# Side-chain changes in a minibinder against a bacterial FHA domain

The target is a bacterial protein containing a forkhead-associated (FHA) domain. Its site combines a helical surface, bearing aromatic, aliphatic and lysine side chains, with arginine-rich loops.

Target sequence: MAKLIFDYPFMEKEYILDKDEIYIGRLATNDLSIPDYKIFKKLPVTTQKELLNLLTKVSRRHAKITFKNGKYYIQDIGTKGVGSKYGTYVNEIKLEVKKEYPLSPGDRIRFGSVECIFED

The starting binder has 68 residues in three helices: QKITEKQLEEIKDQIFELINEKVSDDDDNKKKARKKVKKPFKKVKKKVTDPKQRKELLEELEIILALI

Predicted starting complex, target first:
Amino acid sequence: MAKLIFDYPFMEKEYILDKDEIYIGRLATNDLSIPDYKIFKKLPVTTQKELLNLLTKVSRRHAKITFKNGKYYIQDIGTKGVGSKYGTYVNEIKLEVKKEYPLSPGDRIRFGSVECIFED
Amino acid sequence: QKITEKQLEEIKDQIFELINEKVSDDDDNKKKARKKVKKPFKKVKKKVTDPKQRKELLEELEIILALI
């Protein structure tokens, strides 16, 4: 089962890619929000403040992952489709806005300053 | 006037849930999103008059406003 693996106190360790289209971003209305607000709200206020510099670099609507033809793809979208402010990276290569990148197991994805690993 | 620590945490949870459910994802509507959070917060603030508890609630509000 395909998943994203996070190692941050504001995320669950694993996010299962259980839909054909997963929107990712800072807003709670994303399928995958960064931070996970259920977890983030329980952190001490001092920790929450320290994390703001990192979290504000994730766009409100940052990226999406799609499943099609048996394969997962990621693309940078940004709010209103004009690209994320701080970029989406796969293995440290910046994605072109709205261009699909095929994901392979072990790929390291970064949304601004927050990163995860794609496993399938 | 002064509420329990548990009641204070429940109020913080309710404010967070408003953001999760009510905040617009349109960048041009940041003022509207901030008002949607501030409005119910003002009602809660009236019920909590202890200065220490009010400061804690204001601090949480500032963090929430930074994320929306």

All structures and binding effects described here are predicted by computation rather than measured.

At the start, the binder's first helix lies against target Ala28, Tyr37, Phe40 and Lys41. Its third helix meets target Arg26, Phe40, Gln48, Lys49, Leu52 and Leu55, while binder aspartates pair with target Arg61 and Lys80. Each mutant is built from and compared with the reference, the best design so far. Changes are always to the binder.

## Glutamate 59 to alanine, isoleucine 63 to proline

Glu59 forms a salt bridge with target Lys49, and Ile63 packs against target Phe40, Gln48, Lys49 and Leu52. The calculation disfavors this mutant. The bridge disappears and Pro63 misses Phe40, although binder Ile64 now reaches it. Proline lacks a backbone NH and may disturb the helix, but the two effects are not separated.

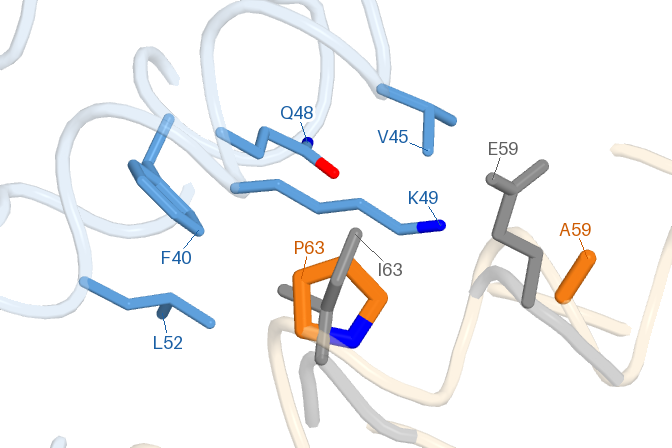
Glutamate 59 to alanine and isoleucine 63 to proline near target Phe40, Lys49 and Leu52, with old side chains gray, new ones orange and target residues blue. Dashes in these pictures mark polar contacts in a single prediction; the text goes by what most predictions agree on, which may be fewer bonds.

## Isoleucine 11 to valine

Ile11, in the first helix, has no persistent target contact. The predicted effect is neutral. Val11 also stays clear of the target, which probably explains the tolerance.

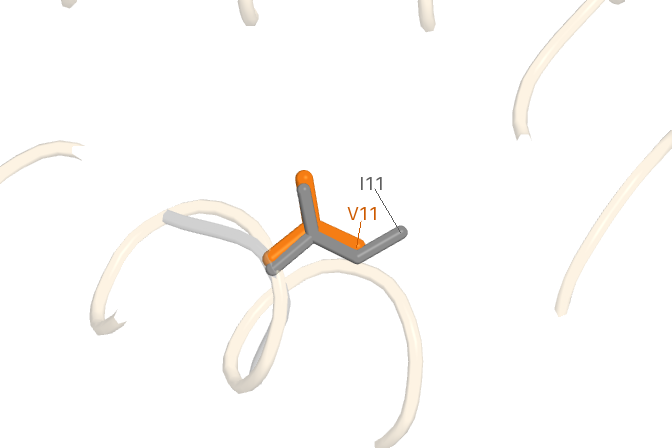
Isoleucine 11 to valine, with no target residue near enough to draw.

## Asparagine 20 to valine

Asn20, in the first helix, rests on target Ala28. This mutant matches the reference in silico. Val20 only grazes Ala28, suggesting that the original contact contributes little.

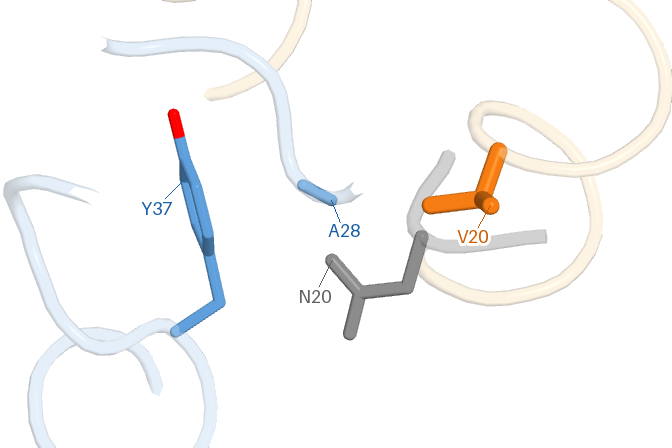
Asparagine 20 to valine beside target Ala28 and Tyr37.

## Leucine 67 to glutamate, isoleucine 68 to leucine

Leu67, ending the third helix, packs against target Arg26, Phe40, Leu52 and Leu55, and its backbone hydrogen-bonds to Arg26. Terminal Ile68 makes a backbone hydrogen bond to target Arg60. The result is a large predicted loss. No reliable binding arrangement emerges. The cost of burying a carboxylate in a mostly hydrophobic patch is the likeliest explanation.

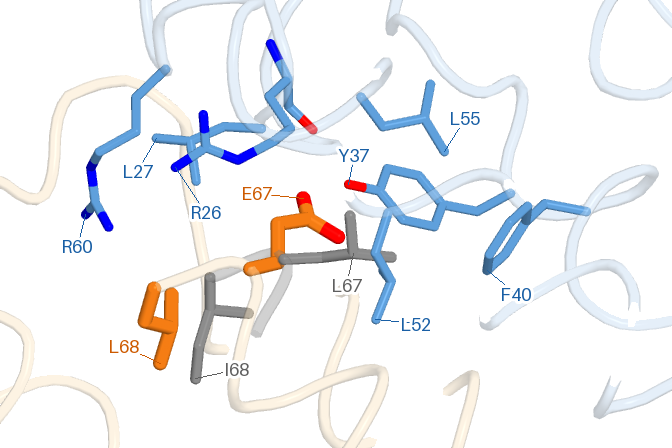
Leucine 67 to glutamate and isoleucine 68 to leucine, overlaid on the earlier pose near target Arg26, Phe40, Leu52 and Arg60.

## Aspartate 13 to glutamate

Asp13, in the first helix, pairs with target Lys41. The calculation shows no preference. Glu13 keeps the salt bridge and adds packing on the lysine, so either acid seems able to reach.

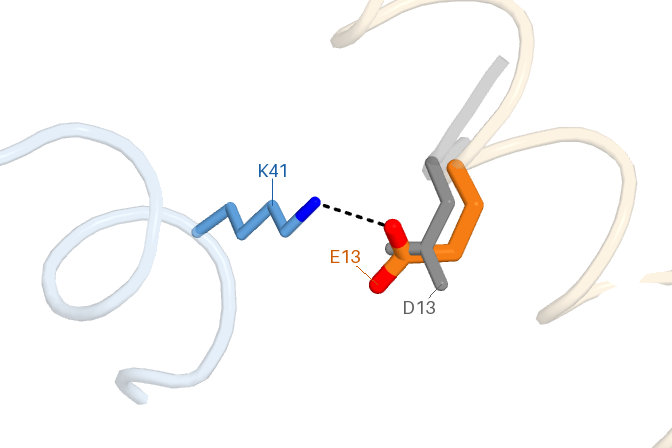
Aspartate 13 to glutamate beside target Lys41.

## Glutamate 59 to valine

Glu59 bridges from the third helix to target Lys49. Predicted binding is essentially unchanged. Val59 merely brushes target Val45 and Lys49. The bridge thus appears dispensable, pointing toward proline as the cause of the earlier loss.

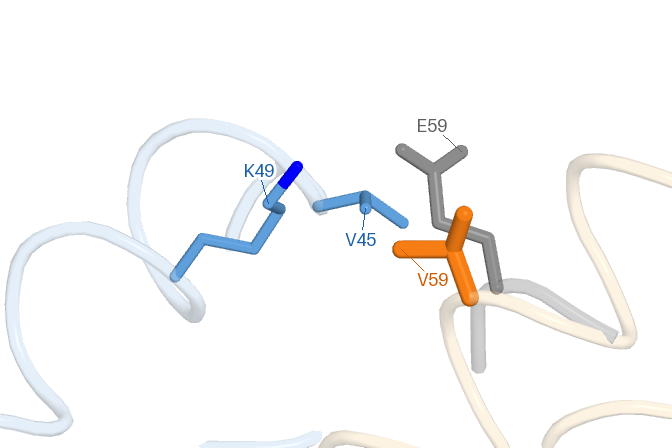
Glutamate 59 to valine near target Val45 and Lys49.

## Aspartate 13 to isoleucine, asparagine 20 to valine, aspartate 26 to glutamate, aspartate 28 to glutamine

Asp13 and Asp28 form salt bridges with target Lys41 and Lys80, respectively. Asn20 rests on target Ala28, and loop residue Asp26 grazes target Arg60. The combined predicted effect is neutral. Both bridges go and Glu26 has no stable contact, but Ile13 packs on Lys41 and Val20 on target Tyr37. Either the bridges matter little or the new packing compensates.

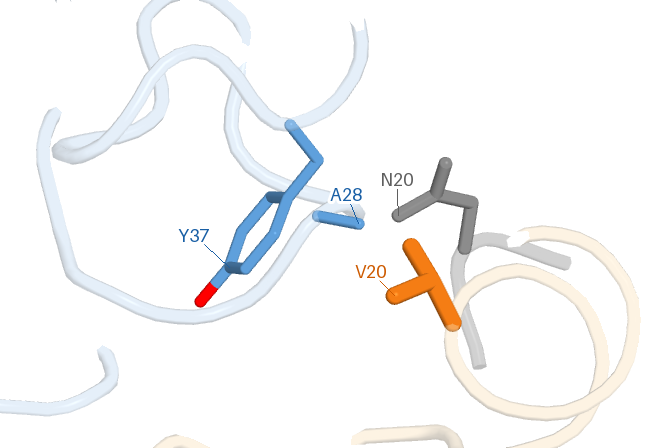
Asparagine 20 to valine, one of this mutant's changes, near target Ala28 and Tyr37.

## Phenylalanine 16 to tyrosine, aspartate 26 to asparagine

Phe16, in the first helix, packs against target Tyr37, Phe40 and Lys41, while Asp26 skims target Arg60. The mutant performs like the reference in silico. Tyr16 keeps Tyr37 and Lys41 but loses Phe40, and Asn26 lightly touches target Lys80. The added hydroxyl brings no evident benefit.

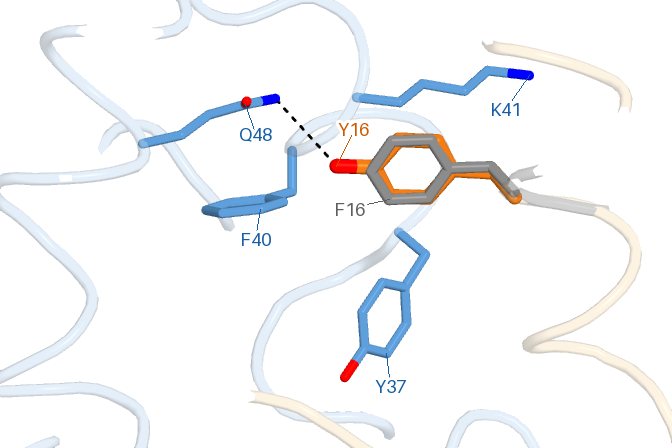
Phenylalanine 16 to tyrosine among target Tyr37, Phe40, Lys41 and Gln48.

## Glutamate 59 to aspartate, isoleucine 63 to valine

Glu59 pairs with target Lys49, and Ile63 sits among target Phe40, Gln48, Lys49 and Leu52. This pair is favored by the calculation and becomes the reference. Asp59 keeps the bridge and now packs on target Val45 and Lys49, while Val63 retains all of isoleucine's partners. Shorter side chains may let the helix sit more snugly, though neither change is tested alone.

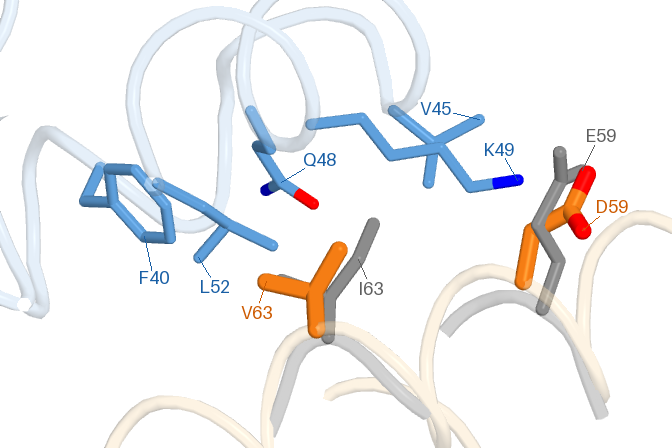
Glutamate 59 to aspartate and isoleucine 63 to valine against target Phe40, Val45, Gln48, Lys49 and Leu52.

## Serine 24 to proline, aspartate 25 to asparagine

In the loop after the first helix, Ser24 grazes target Arg60, and Asp25 packs against target Arg60, Arg61 and Thr79. Neither a gain nor a loss is predicted. Pro24 still grazes Arg60 and Asn25 draws away from the arginines, while binder Asp26 settles on target Lys80. The loop seems able to trade contacts.

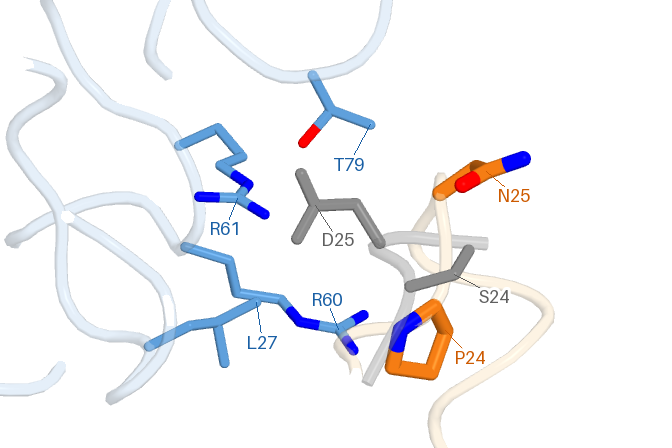
Serine 24 to proline and aspartate 25 to asparagine near target Leu27, Arg60, Arg61 and Thr79.

## Valine 23 to glycine, isoleucine 68 to leucine

Loop residue Val23 packs on target Leu27, and the Ile68 backbone hydrogen-bonds to target Arg60. The predicted effect is positive, and both changes are carried forward. The contacts do not explain it: Gly23 only skims Leu27, and Leu68 lightly touches target Arg26, Leu27 and Arg60. Leu68 is evidently tolerated, which further implicates Glu67 in the earlier loss.

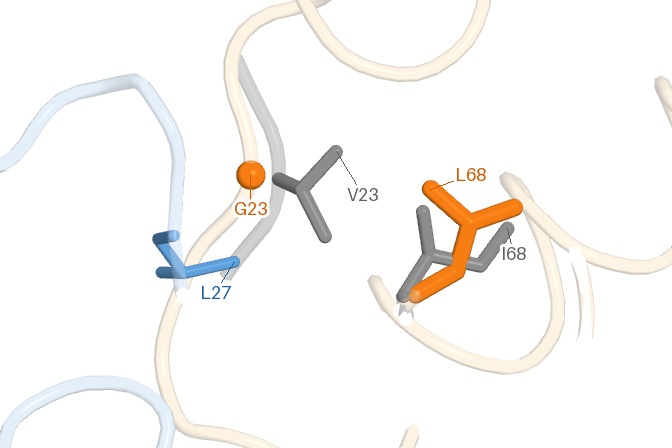
Valine 23 to glycine and isoleucine 68 to leucine, with target Leu27.

## Isoleucine 19 to threonine, asparagine 20 to aspartate

Ile19, in the first helix, packs against target Ala28 and Tyr37, while Asn20 now only grazes Ala28. The calculation strongly disfavors the pair. Thr19 still touches Tyr37 and makes a backbone hydrogen bond with Ala28, and Asp20 brushes Ala28 and target Thr29. Binder Glu60 loses its hydrogen bond to target Gln48. Greater polarity beside Tyr37 may weaken hydrophobic packing.

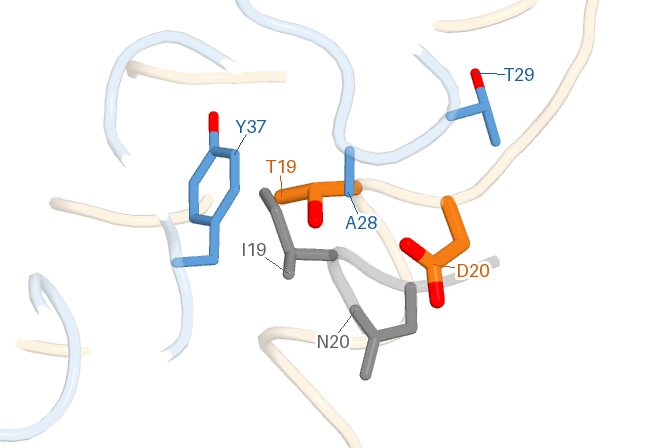
Isoleucine 19 to threonine and asparagine 20 to aspartate near target Ala28, Thr29 and Tyr37.

## Glutamate 60 to aspartate

Glu60, in the third helix, packs on target Val45 and hydrogen-bonds to target Gln48. The mutant underperforms in silico. Asp60 hardly reaches either, and binder Val63 loses contact with target Lys49. A short, charged side chain plausibly suits the neighborhood of Val45 poorly, and aspartate is also a weaker helix former.

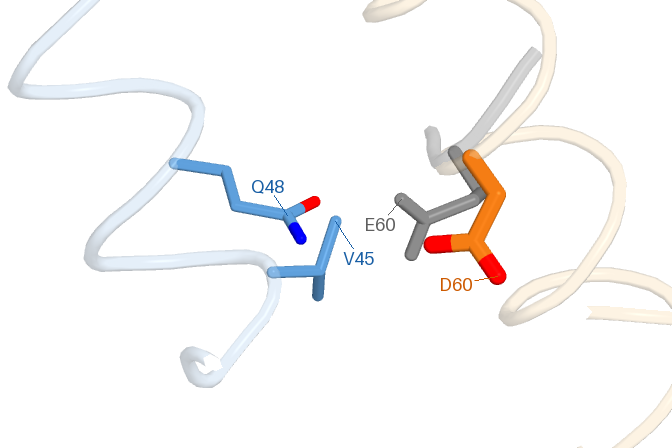
Glutamate 60 to aspartate near target Val45 and Gln48.

## Valine 63 to phenylalanine

Val63 nestles among target Phe40, Gln48, Lys49 and Leu52. A large loss is predicted. The binder has no dependable placement, probably because the ring is too bulky for a space that accepts valine and isoleucine.

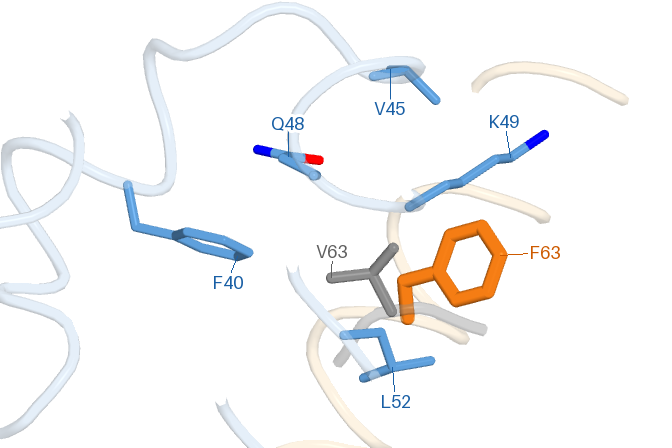
Valine 63 to phenylalanine among target Phe40, Val45, Gln48, Lys49 and Leu52.

## Phenylalanine 16 to tryptophan

Phe16 lies against target Tyr37, Phe40 and Lys41. This single change gives a predicted gain and joins the reference. Trp16 has the same partners, but its broader ring probably covers more of the aromatic patch and the lysine's hydrocarbon stem, which tyrosine's hydroxyl would not do.

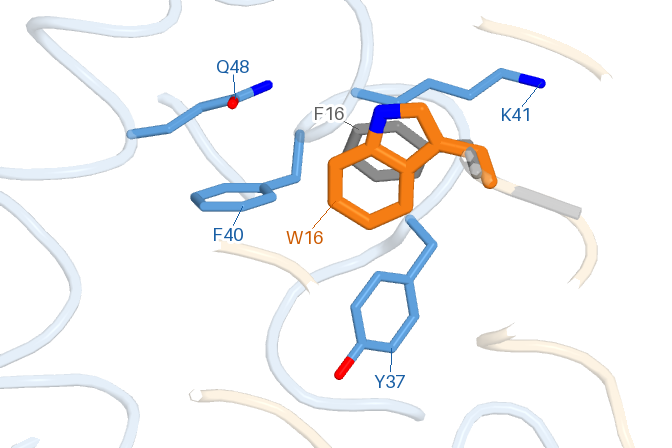
Phenylalanine 16 to tryptophan against target Tyr37, Phe40, Lys41 and Gln48.

## Isoleucine 19 to tryptophan, aspartate 27 to glutamate

Ile19 packs on target Tyr37. Asp27, in the second helix, packs on and hydrogen-bonds to target Thr79. The predicted effect is strongly negative. Trp19 touches both Tyr37 and target Ala28, while Glu27 leaves Thr79 and only skims target Leu27, Arg60 and Arg61. Crowding by the ring or the lost hydrogen bond could be responsible.

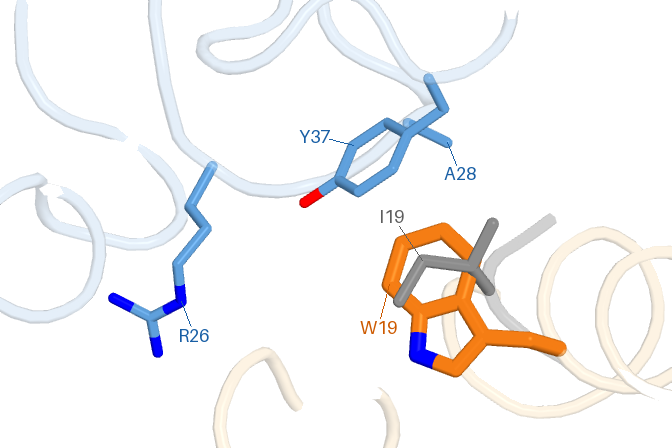
Isoleucine 19 to tryptophan near target Arg26, Ala28 and Tyr37.

## Isoleucine 19 to leucine, glutamate 60 to histidine

Ile19 rests on target Tyr37, and Glu60 hydrogen-bonds to target Gln48. Together the changes are disfavored by the calculation. Leu19 keeps Tyr37, and His60 keeps the hydrogen bond while packing on target Val45, so the contacts leave the loss unexplained. Position 19 may be sensitive to shape, although it is never changed alone.

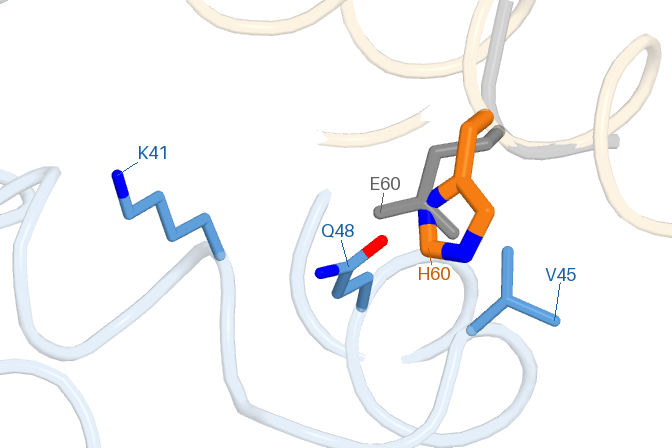
Glutamate 60 to histidine near target Lys41, Val45 and Gln48.

## Asparagine 20 to leucine, serine 24 to leucine, proline 40 to isoleucine, glutamate 60 to leucine

Asn20 and Ser24 just graze target Ala28 and Arg60, respectively. Pro40, in the second helix, has no lasting target contact, and Glu60 hydrogen-bonds to target Gln48. The mutant outperforms the reference in silico and replaces it.

Leu20 packs on target Tyr37, and Leu24 packs on target Leu27 while its backbone bonds to Arg60. Ile40 stays off the interface. Leu60 only brushes target Val45 and Gln48, so the Gln48 hydrogen bond appears optional. Added hydrophobic packing and a steadier second helix without proline may contribute, but no single change can be credited.

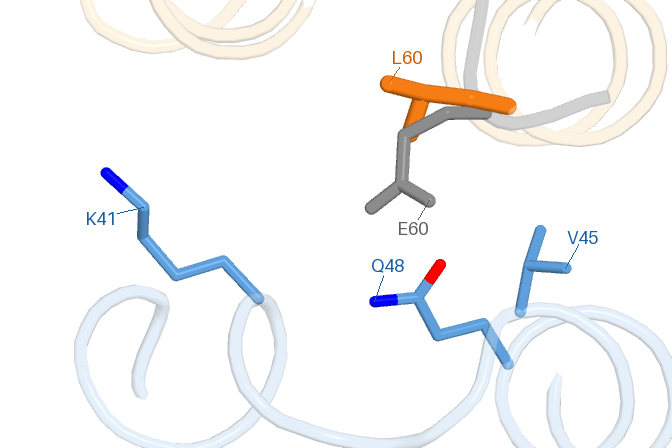
Glutamate 60 to leucine, one of this mutant's changes, near target Lys41, Val45 and Gln48.

## Leucine 60 to lysine, leucine 67 to glutamate

Leu60 lightly touches target Val45 and Gln48. Leu67 packs against target Arg26, Phe40 and Leu52, with a backbone hydrogen bond to Arg26. The mutant underperforms badly in silico. As before with Glu67, no trustworthy pose is found, suggesting that nearby Arg26 cannot offset burying an acid. Lys60 may add repulsion on this lysine-rich face.

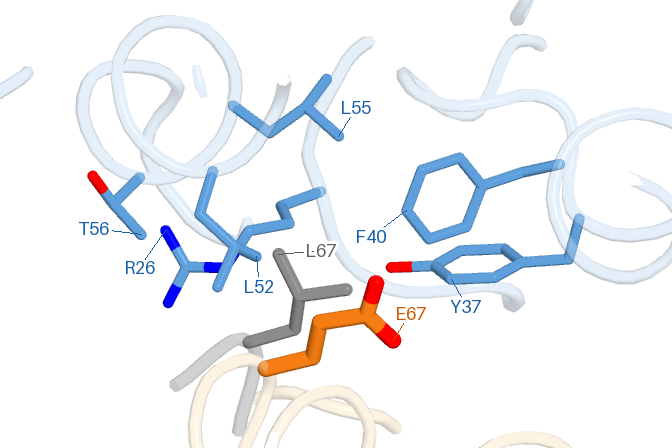
Leucine 67 to glutamate, overlaid on the earlier pose among target Arg26, Tyr37, Phe40, Leu52 and Leu55.

## The final design and the target's preferences

The best design carries Trp16, Leu20, Gly23, Leu24, Ile40, Asp59, Leu60, Val63 and Leu68. The calculation strongly favors it over the start and models its interface with confidence.

Final sequence: QKITEKQLEEIKDQIWELILEKGLDDDDNKKKARKKVKKIFKKVKKKVTDPKQRKELLDLLEVILALL

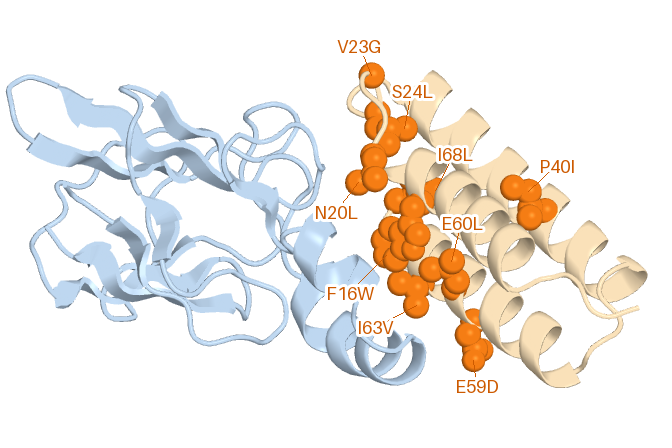
The final complex, with the target pale blue, the binder pale orange and side chains that differ from the start as orange spheres.

The predictions favor a hydrophobic center around target Tyr37, Phe40 and Leu52, with side chains sized to fit. Binder position 16 prefers a broad aromatic, best of all tryptophan among those tried. Position 63 suits a compact branched residue such as valine, and position 67 is best left as leucine. With less certainty, the predictions support isoleucine at 19 and leucines at 20 and 24, against target Tyr37 and Leu27.

At the basic rim, binder Asp59 and Glu62 pair with target Lys49, Asp25 with target Arg61, and Asp27 with target Lys80. The backbones of binder Leu24 and Leu68 bond to target Arg60. Acids suit this rim, but the salt bridges tested appear replaceable.

The clearest changes to avoid are phenylalanine at 63 and aspartate at 60, each disfavored alone, and glutamate at 67, present in both mutants that alter that position and lose their pose. Proline at 63 and replacements for Ile19 are also suspect. Overall, the predictions favor well-fitted nonpolar packing at the center, with charge kept to the edges.